Student: The target is a ParE-like toxin domain-containing protein.

Target sequence: MKYRATPDFWYHYRQLPNEIQELADRCYELLKQDSRYPSLHFKKVGSFWSVRIGVHYRALAVEENEDIVWFWIGTHAEYDQLLRGS

Starting antibody Fv: VH: QVQLQQSGPRLVRPSQTLSLTCAISGDSVSSALDRISWIRQSPSRGLEWLGRTYIAMPGLNDYAVSVKSRITVNPDTSRNQFTLQLNSVTPEDTALYYCARTHFSRRRPSSLALEYWGQGTLVTVSS VL: QSALTQPASVSGSPGQSITISCTGTSSDVGRYDYVNWYQQHPDKAPKVLLYEDSKRPSGVSSRFSGSKSGNTASLTISGLQAEDQADYHCSSFGGNTPLVFGGGTKLTVL

Modelled complex:
Amino acid sequence: MKYRATPDFWYHYRQLPNEIQELADRCYELLKQDSRYPSLHFKKVGSFWSVRIGVHYRALAVEENEDIVWFWIGTHAEYDQLLRGS
Amino acid sequence: QVQLQQSGPRLVRPSQTLSLTCAISGDSVSSALDRISWIRQSPSRGLEWLGRTYIAMPGLNDYAVSVKSRITVNPDTSRNQFTLQLNSVTPEDTALYYCARTHFSRRRPSSLALEYWGQGTLVTVSS
Amino acid sequence: QSALTQPASVSGSPGQSITISCTGTSSDVGRYDYVNWYQQHPDKAPKVLLYEDSKRPSGVSSRFSGSKSGNTASLTISGLQAEDQADYHCSSFGGNTPLVFGGGTKLTVL
């Protein structure tokens, strides 16, 4: 209920292999049931919220007025590059 | 009140790099999800989205396939200015260039609307 | 890529209603609810009229309304006024591209 996704998130989501899209859907359902589910690693990283989508993928969100708003999903390598912050 | 002010040259020769700057002023409060887009307009192509970046995350950029090999959108160090660079221009890049801002808010959480536009810069590419 | 299709021109008389269409595909306009409409007067930048198919920003007259059926979105202007004479553009989330525009429609008020 407090989780939303932007069109930008859906754009990045559509760039993923189908099996990863399906995994992301399952991770989202788990996140809604229990945000502390161990495999999700749902946590705050700097100014972002982060979740693990299997071993090789991550998603990023911001907190906006009590909502968690997902704006990006991609590979762990891309995630590391974004978080280096330069 | 948010304002976008554009600057840059009006004439560029073929094969050179087109470089335009968009300066943002007004309201200092913005969402991390606010984006700056570059759009161009020509009689033959109408409005054409070129690319964008997030104001809070300058490294997160998206580019149109048609220009992806030639375009860069970069923040100025102040984060109040954004620069479009389009390399290897041809006369087909002659157009009126705009920067525009999408605002994210609770009222428009999924908006793609380009709510704030610069004044436009007519760039001619010719010998 | 696949541009959104708009009529090149439409016309109407003061007080009448007119409708401008924006046709995409089942992969963009027909799939998502992110059609926006812009008004552009000569020598001016576009100004948003509607977003998310039919929502109006503050300050936009209720004479402007939006609807969508299948792969076609529509902008309706009721009570047509002289100052409505302008170019009108639609845009959409394209699924595989963040933003695509229609070709634009010139509205003449006679």
């Amino acid at each position: 209920m407090k989780y939303r996704a932007t069109p930008d998130f859906w754009y990045h989501y559509r760039q993923l292999p189908n099996e990863i899209q399906e995994l992301a859907d399952r991770c989202y359902e788990l996140l809604k049931q229990d945000s502390r589910y161990p495999s999700l690693h749902f946590k705050k990283v700097g100014s972002f919220w982060s979740v693990r989508i299997g071993v090789h993928y991550r998603a990023l969100a911001v907190e906006e007025n009590e909502d968690i708003v997902w704006f990006w999903i991609g590979t762990h390598a891309e995630y590391d590059q974004l978080l280096r912050g330069s | 009140q948010v304002q976008l002010q554009q600057s840059g040259p009006r004439l560029v020769r073929p094969s050179q790099t087109l470089s335009l700057t968009c300066a943002i002023s007004g309201d200092s409060v913005s969402s991390a999800l606010d984006r700056i887009s570059w759009i161009r307009q020509s009689p033959s192509r109408g409005l054409e989205w070129l690319g964008r970046t997030y104001i809070a995350m300058p490294g997160l950029n998206d580019y149109a396939v048609s220009v992806k090999s030639r375009i860069t959108v970069n923040p100025d160090t102040s984060r109040n200015q954004f620069t479009l660079q389009l390399n290897s221009v041809t006369p087909e890049d002659t157009a009126l260039y705009y920067c525009a801002r999408t605002h994210f808010s609770r009222r428009r959480p999924s908006s793609l609307a380009l709510e704030y536009w610069g004044q436009g810069t007519l760039v001619t590419v010719s010998s | 890529q696949s541009a959104l299709t708009q009529p090149a021109s439409v016309s109407g008389s003061p007080g009448q209603s007119i409708t401008i269409s924006c046709t995409g595909t089942s992969s963009d306009v027909g799939r998502y609810d992110y059609v926006n409409w812009y008004q552009q007067h000569p020598d001016k930048a576009p100004k948003v009229l509607l977003y998310e198919d039919s929502k109006r920003p503050s300050g936009v007259s209720s004479r402007f309304s939006g609807s969508k059926s299948g792969n076609t979105a529509s902008l309706t202007i009721s009570g047509l006024q002289a100052e409505d004479q302008a170019d009108y553009h639609c845009s959409s989330f394209g699924g595989n591209t963040p933003l695509v525009f229609g070709g634009g429609t010139k509205l003449t008020v006679l």

Tutor: All structures and binding outcomes here are computed predictions, not measurements.

Student: I number each chain sequentially, with H: for heavy, L: for light and no prefix for the target. Should I expect L:G95S/L:N96S to boost binding?

Tutor: No, expect no real change. In CDR-L3, L:S95 loses the backbone hydrogen bond that glycine makes to R14, while L:S96 gains one to Y11 and L:F93 picks up contact with R14. These shifts may cancel. The starting design remains the reference, our best so far.

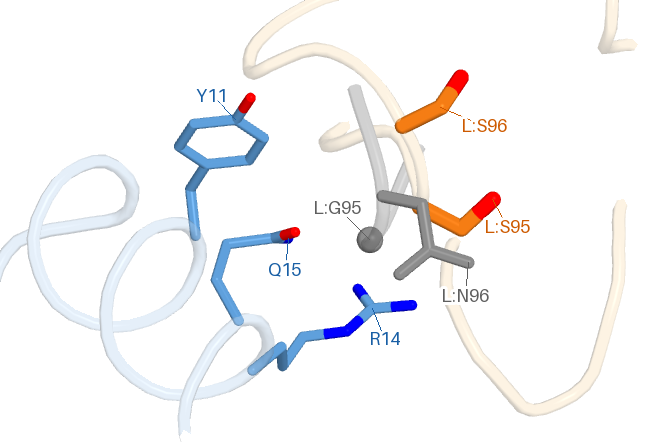
L:G95S/L:N96S beside Y11, R14 and Q15, with old side chains gray, new ones orange and target residues blue. Each close-up shows one of several predicted models, with close polar atoms joined by dashes; the discussion ignores those that don't recur across predictions.

Student: Would you keep the L:P98I candidate or drop it?

Tutor: Either way; predicted binding holds level. Proline and isoleucine both rest against Y11 on a target helix, so either nonpolar side chain seems adequate. The reference keeps proline.

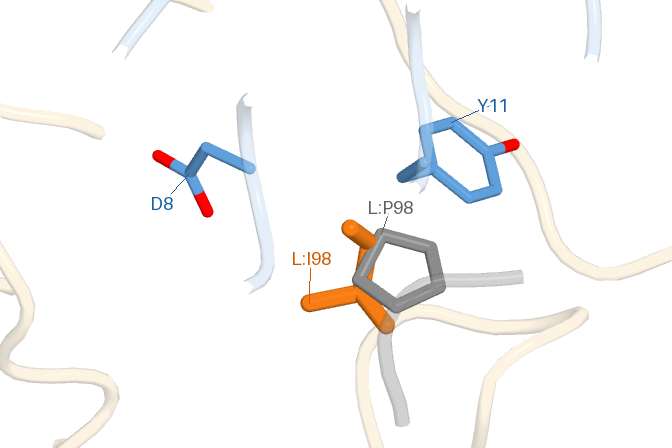
L:P98I with target residues D8 and Y11.

Student: True or false: L:G95I/L:N96S would outperform the reference.

Tutor: False, the two are predicted to tie. L:I95 retains the hydrogen bond to R14, a backbone interaction that needs no particular side chain, and L:S96 only grazes Y11.

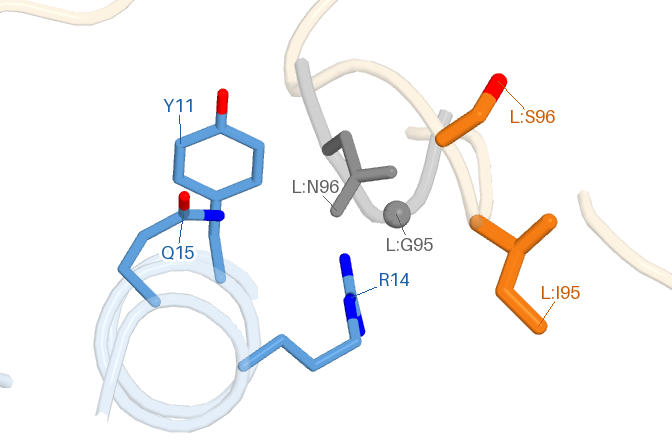
L:G95I/L:N96S with target residues Y11, R14 and Q15.

Student: Does H:R35Y/L:F93Y bind less well than the reference?

Tutor: No, about as well in the model. CDR-H1 gives up the salt bridge from H:R35 to D8, but L:Y93, with its added hydroxyl, hydrogen-bonds to D8 and the backbone of P7 and D8. One substitution may compensate for the other.

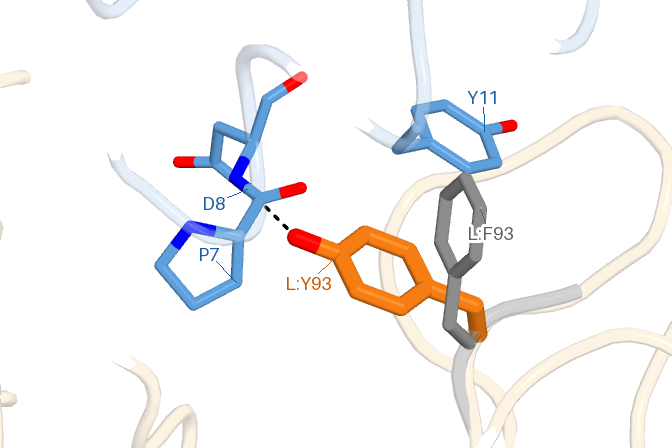
L:F93Y near P7, D8 and Y11, with the old binder laid onto the new pose.

Student: What's the binding verdict on H:Y54K?

Tutor: Unfavorable: weaker predicted binding. H:Y54 in CDR-H2 hydrogen-bonds to D8. Lysine might seem a natural partner for that acid, but this candidate cannot be placed reliably on the target. Losing the ring is a possible cause, with no new contacts to confirm it.

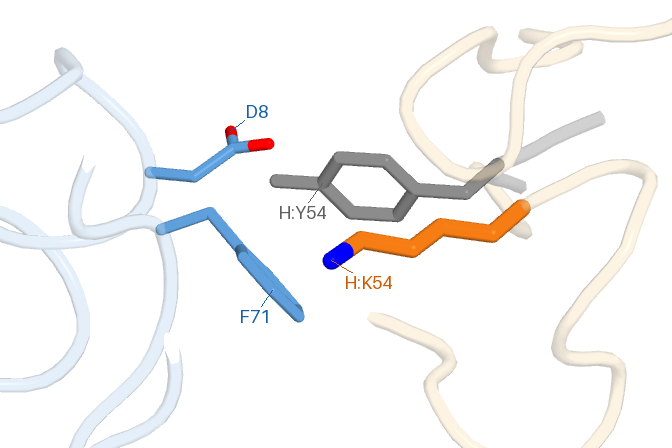
H:Y54K with target residues D8 and F71.

Student: Should I expect H:L60N/L:R31Q to strengthen binding?

Tutor: No, expect much the same. H:L60 lies against the hydrophobic W72 and L82, whereas polar asparagine only skims the surface. L:Q31 removes a positive charge near R14, and H:L33 gains contact with L82, which may offset the loss.

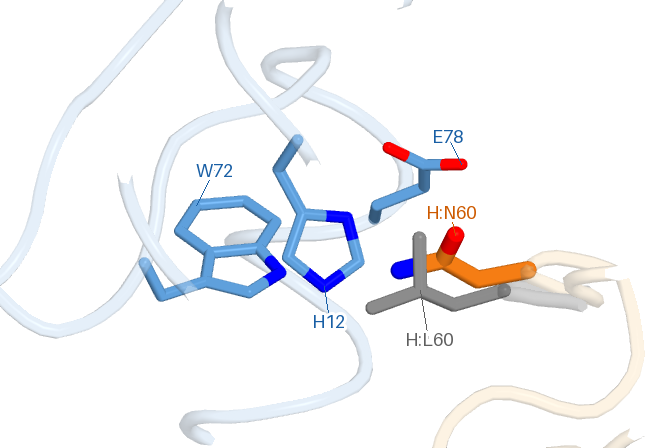
H:L60N near H12, W72 and E78, with the old binder laid onto the new pose.

Student: Would you keep or drop H:R35S/L:G95E?

Tutor: Either way; computed binding hardly shifts. Serine loses the salt bridge to D8, and glutamate only brushes R14 despite its opposite charge, forfeiting the backbone hydrogen bond. L:F93 trades W10 for R14. The contacts don't explain why these losses cost so little.

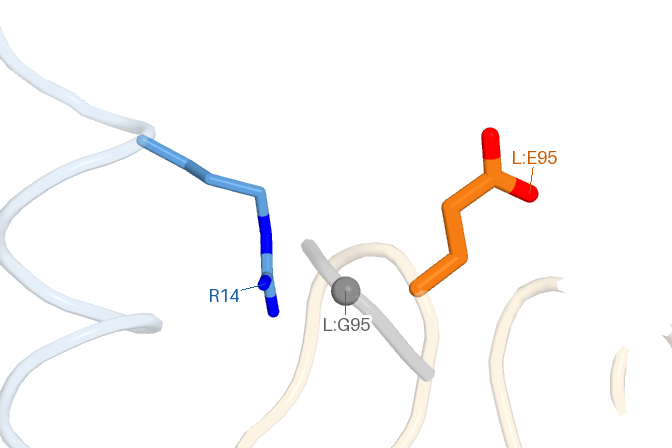
L:G95E with target residue R14.

Student: True or false: H:R35N/L:F93W would beat the reference.

Tutor: False, it is predicted to underperform. It removes a charged partner of D8 and enlarges the ring that sits against W10 and Y11. Crowding is conceivable, but the modelled arrangement is uncertain, and neither substitution can be blamed alone.

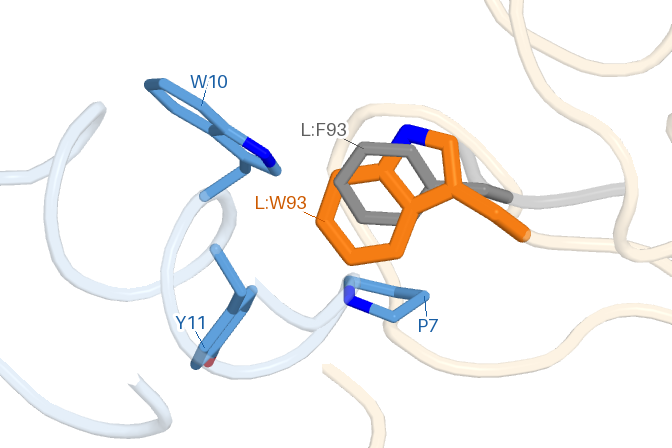
L:F93W with target residues P7, W10 and Y11.

Student: Does H:Y54E/L:G95T bind less well than the reference?

Tutor: Yes, far less well, by prediction. Glutamate replaces a hydrogen-bond partner of D8 with a like charge, so repulsion is plausible. There is no dependable structure to check, and L:G95T, near R14, may contribute.

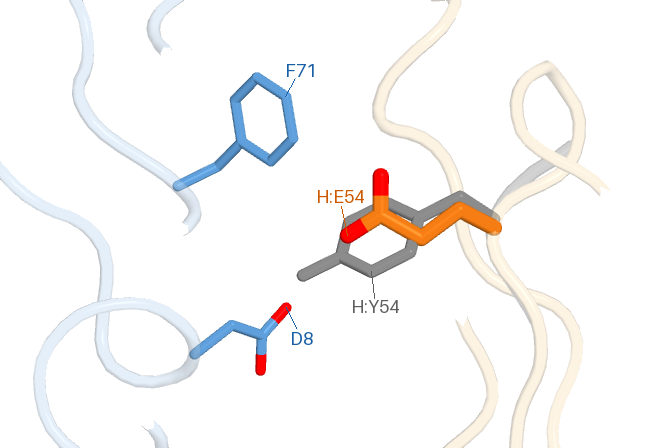
H:Y54E near D8 and F71, with the candidate laid onto the earlier design's pose.

Student: What's the verdict on H:Y54H?

Tutor: Indifferent: no real change in predicted binding. Histidine preserves the hydrogen bond to D8. Set beside lysine and glutamate, it suggests that a largely uncharged ring suits this position. The reference is still the starting design.

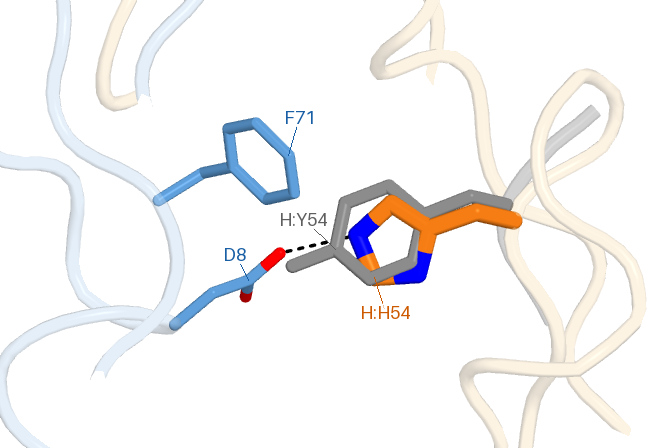
H:Y54H with target residues D8 and F71.

Student: Should I expect L:F93L to boost binding?

Tutor: Yes, a large boost is predicted. Phenylalanine contacts W10 and Y11, while leucine nestles against P7, Y11 and R14. Elsewhere, H:D62 gains a hydrogen bond to the target's H12. R14 gains a backbone hydrogen bond from L:S27 and packing from L:Y32, and no longer sits near the positive L:R31. The smaller side chain may let the target helix settle more snugly. This candidate becomes the reference.

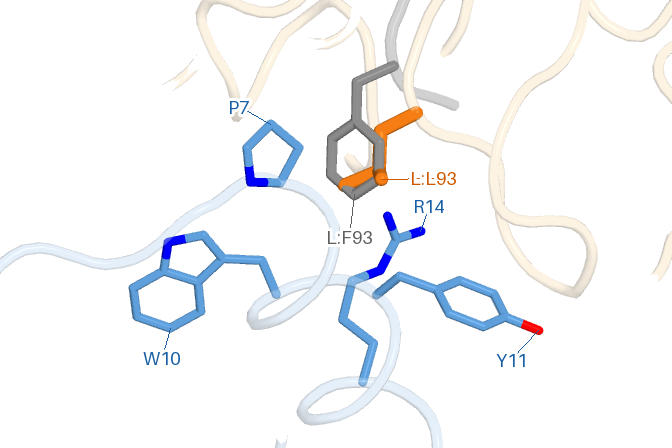
L:F93L with target residues P7, W10, Y11 and R14.

Student: On that background, would you keep or drop H:R35Y/H:L60I?

Tutor: Drop it; predicted binding suffers. Isoleucine touches F71 and L82, as leucine now does, but tyrosine gives up the D8 salt bridge, and the bond between H:D62 and H12 disappears. Those polar losses are a plausible cause, though the substitutions aren't separated.

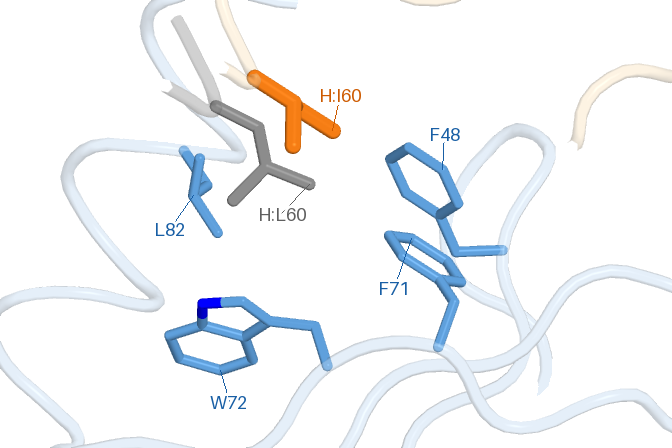
H:L60I with target residues F48, F71, W72 and L82.

Student: True or false: H:R106K would outperform the reference.

Tutor: False, expect a tie. Both long, positive side chains lie against N65 in a target loop, so this CDR-H3 position seems to accept either.

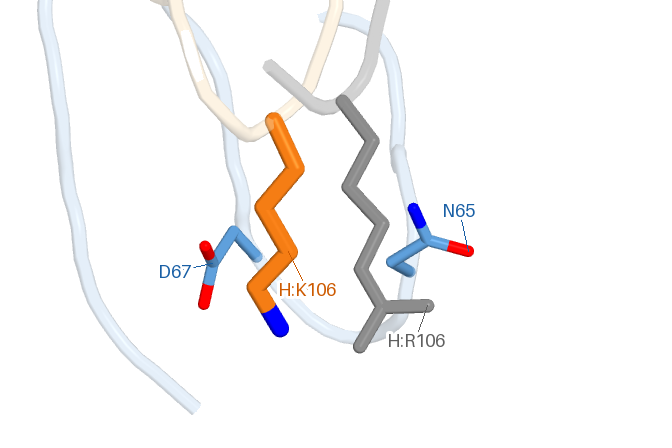
H:R106K with target residues N65 and D67.

Student: Does H:L33F/H:S110W bind less well than the reference?

Tutor: Yes, the predicted drop is large. H:L33 fits against V62, V69 and F71 on the target's strands, while phenylalanine keeps only V62. H:W110 makes only glancing contact, like the serine before it. Hydrogen bonds to E64, H12 and R14 also vanish, suggesting that the added bulk unsettles the wider interface.

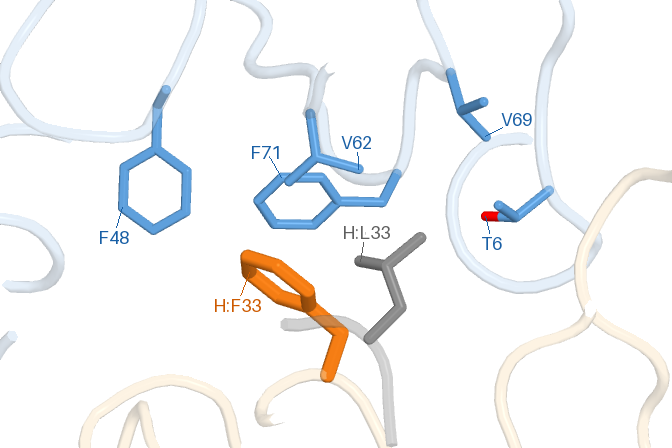
H:L33F with target residues T6, F48, V62, V69 and F71.

Student: What's the binding verdict on H:R35Y/L:T97P?

Tutor: Unfavorable: much weaker in the model. The salt bridge from H:R35 to D8 goes again, along with the bond to H12. L:T97 has only faint contact with Y11, but its neighbor L:N96 loses a backbone hydrogen bond to that residue. Proline may distort CDR-L3, although its share of the damage is unknown.

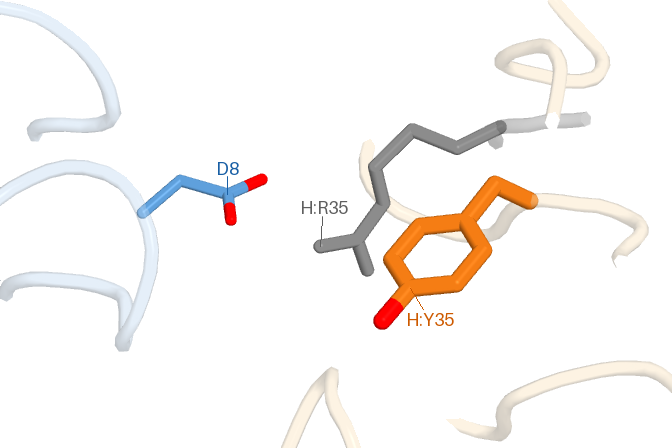
H:R35Y with target residue D8.

Student: Should I expect H:Y54F/H:L112Y to boost binding?

Tutor: Yes, a boost is expected. H:F54 exchanges the hydrogen bond to D8 for packing against D8 and F71, which fits the idea that the ring matters more than the hydroxyl. In CDR-H3, H:Y112 covers P7 and D8, where leucine reaches only P7. L:Y34 also gains a hydrogen bond to the A5 backbone. The credit belongs to the pair, and both are carried forward.

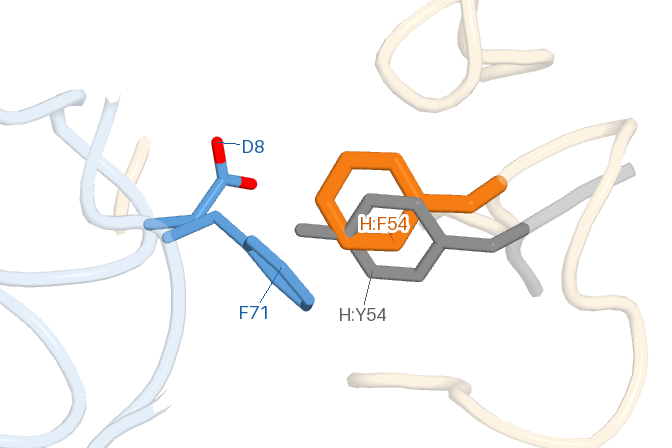
H:Y54F with target residues D8 and F71.

Student: Which design is best overall?

Tutor: The one carrying H:Y54F/H:L112Y/L:F93L. It is predicted to bind far better than the start, with a confidently modelled interface.

Its sequence: VH: QVQLQQSGPRLVRPSQTLSLTCAISGDSVSSALDRISWIRQSPSRGLEWLGRTFIAMPGLNDYAVSVKSRITVNPDTSRNQFTLQLNSVTPEDTALYYCARTHFSRRRPSSYALEYWGQGTLVTVSS VL: QSALTQPASVSGSPGQSITISCTGTSSDVGRYDYVNWYQQHPDKAPKVLLYEDSKRPSGVSSRFSGSKSGNTASLTISGLQAEDQADYHCSSLGGNTPLVFGGGTKLTVL

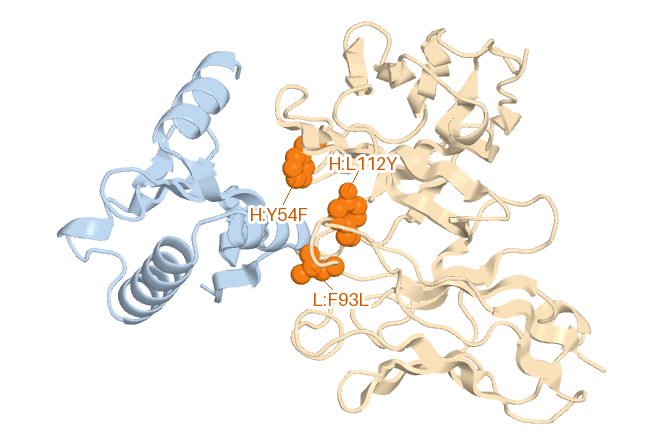
The whole final complex, with the target pale blue, the binder pale orange and side chains that differ from the start as orange spheres.

Student: What does this target want from a binder?

Tutor: The predictions favor a close fit on two surfaces. On the helix, D8 takes salt bridges from H:R35 and H:R52, with uncharged rings at H:54 and H:112 alongside. A medium aliphatic side chain at L:93 meets P7, W10 and R14, the clearest single gain. L:Y32 and L:Y34 add packing around W10, L:P98 covers Y11, and H:D62 and L:S27 hydrogen-bond to H12 and R14 respectively.

On the strands, the models favor hydrophobic cover: H:L33 against V62, V69 and F71, with H:M57 and H:L60 also meeting F71. Positions L:95, L:96, L:98 and H:106 tolerate some variation without benefit.

They argue against lysine or glutamate at H:54. With less certainty, since these substitutions come paired, they also disfavor extra bulk at H:33 and H:110, tryptophan at L:93, proline at L:97, and giving up H:R35 once L:L93 is in place.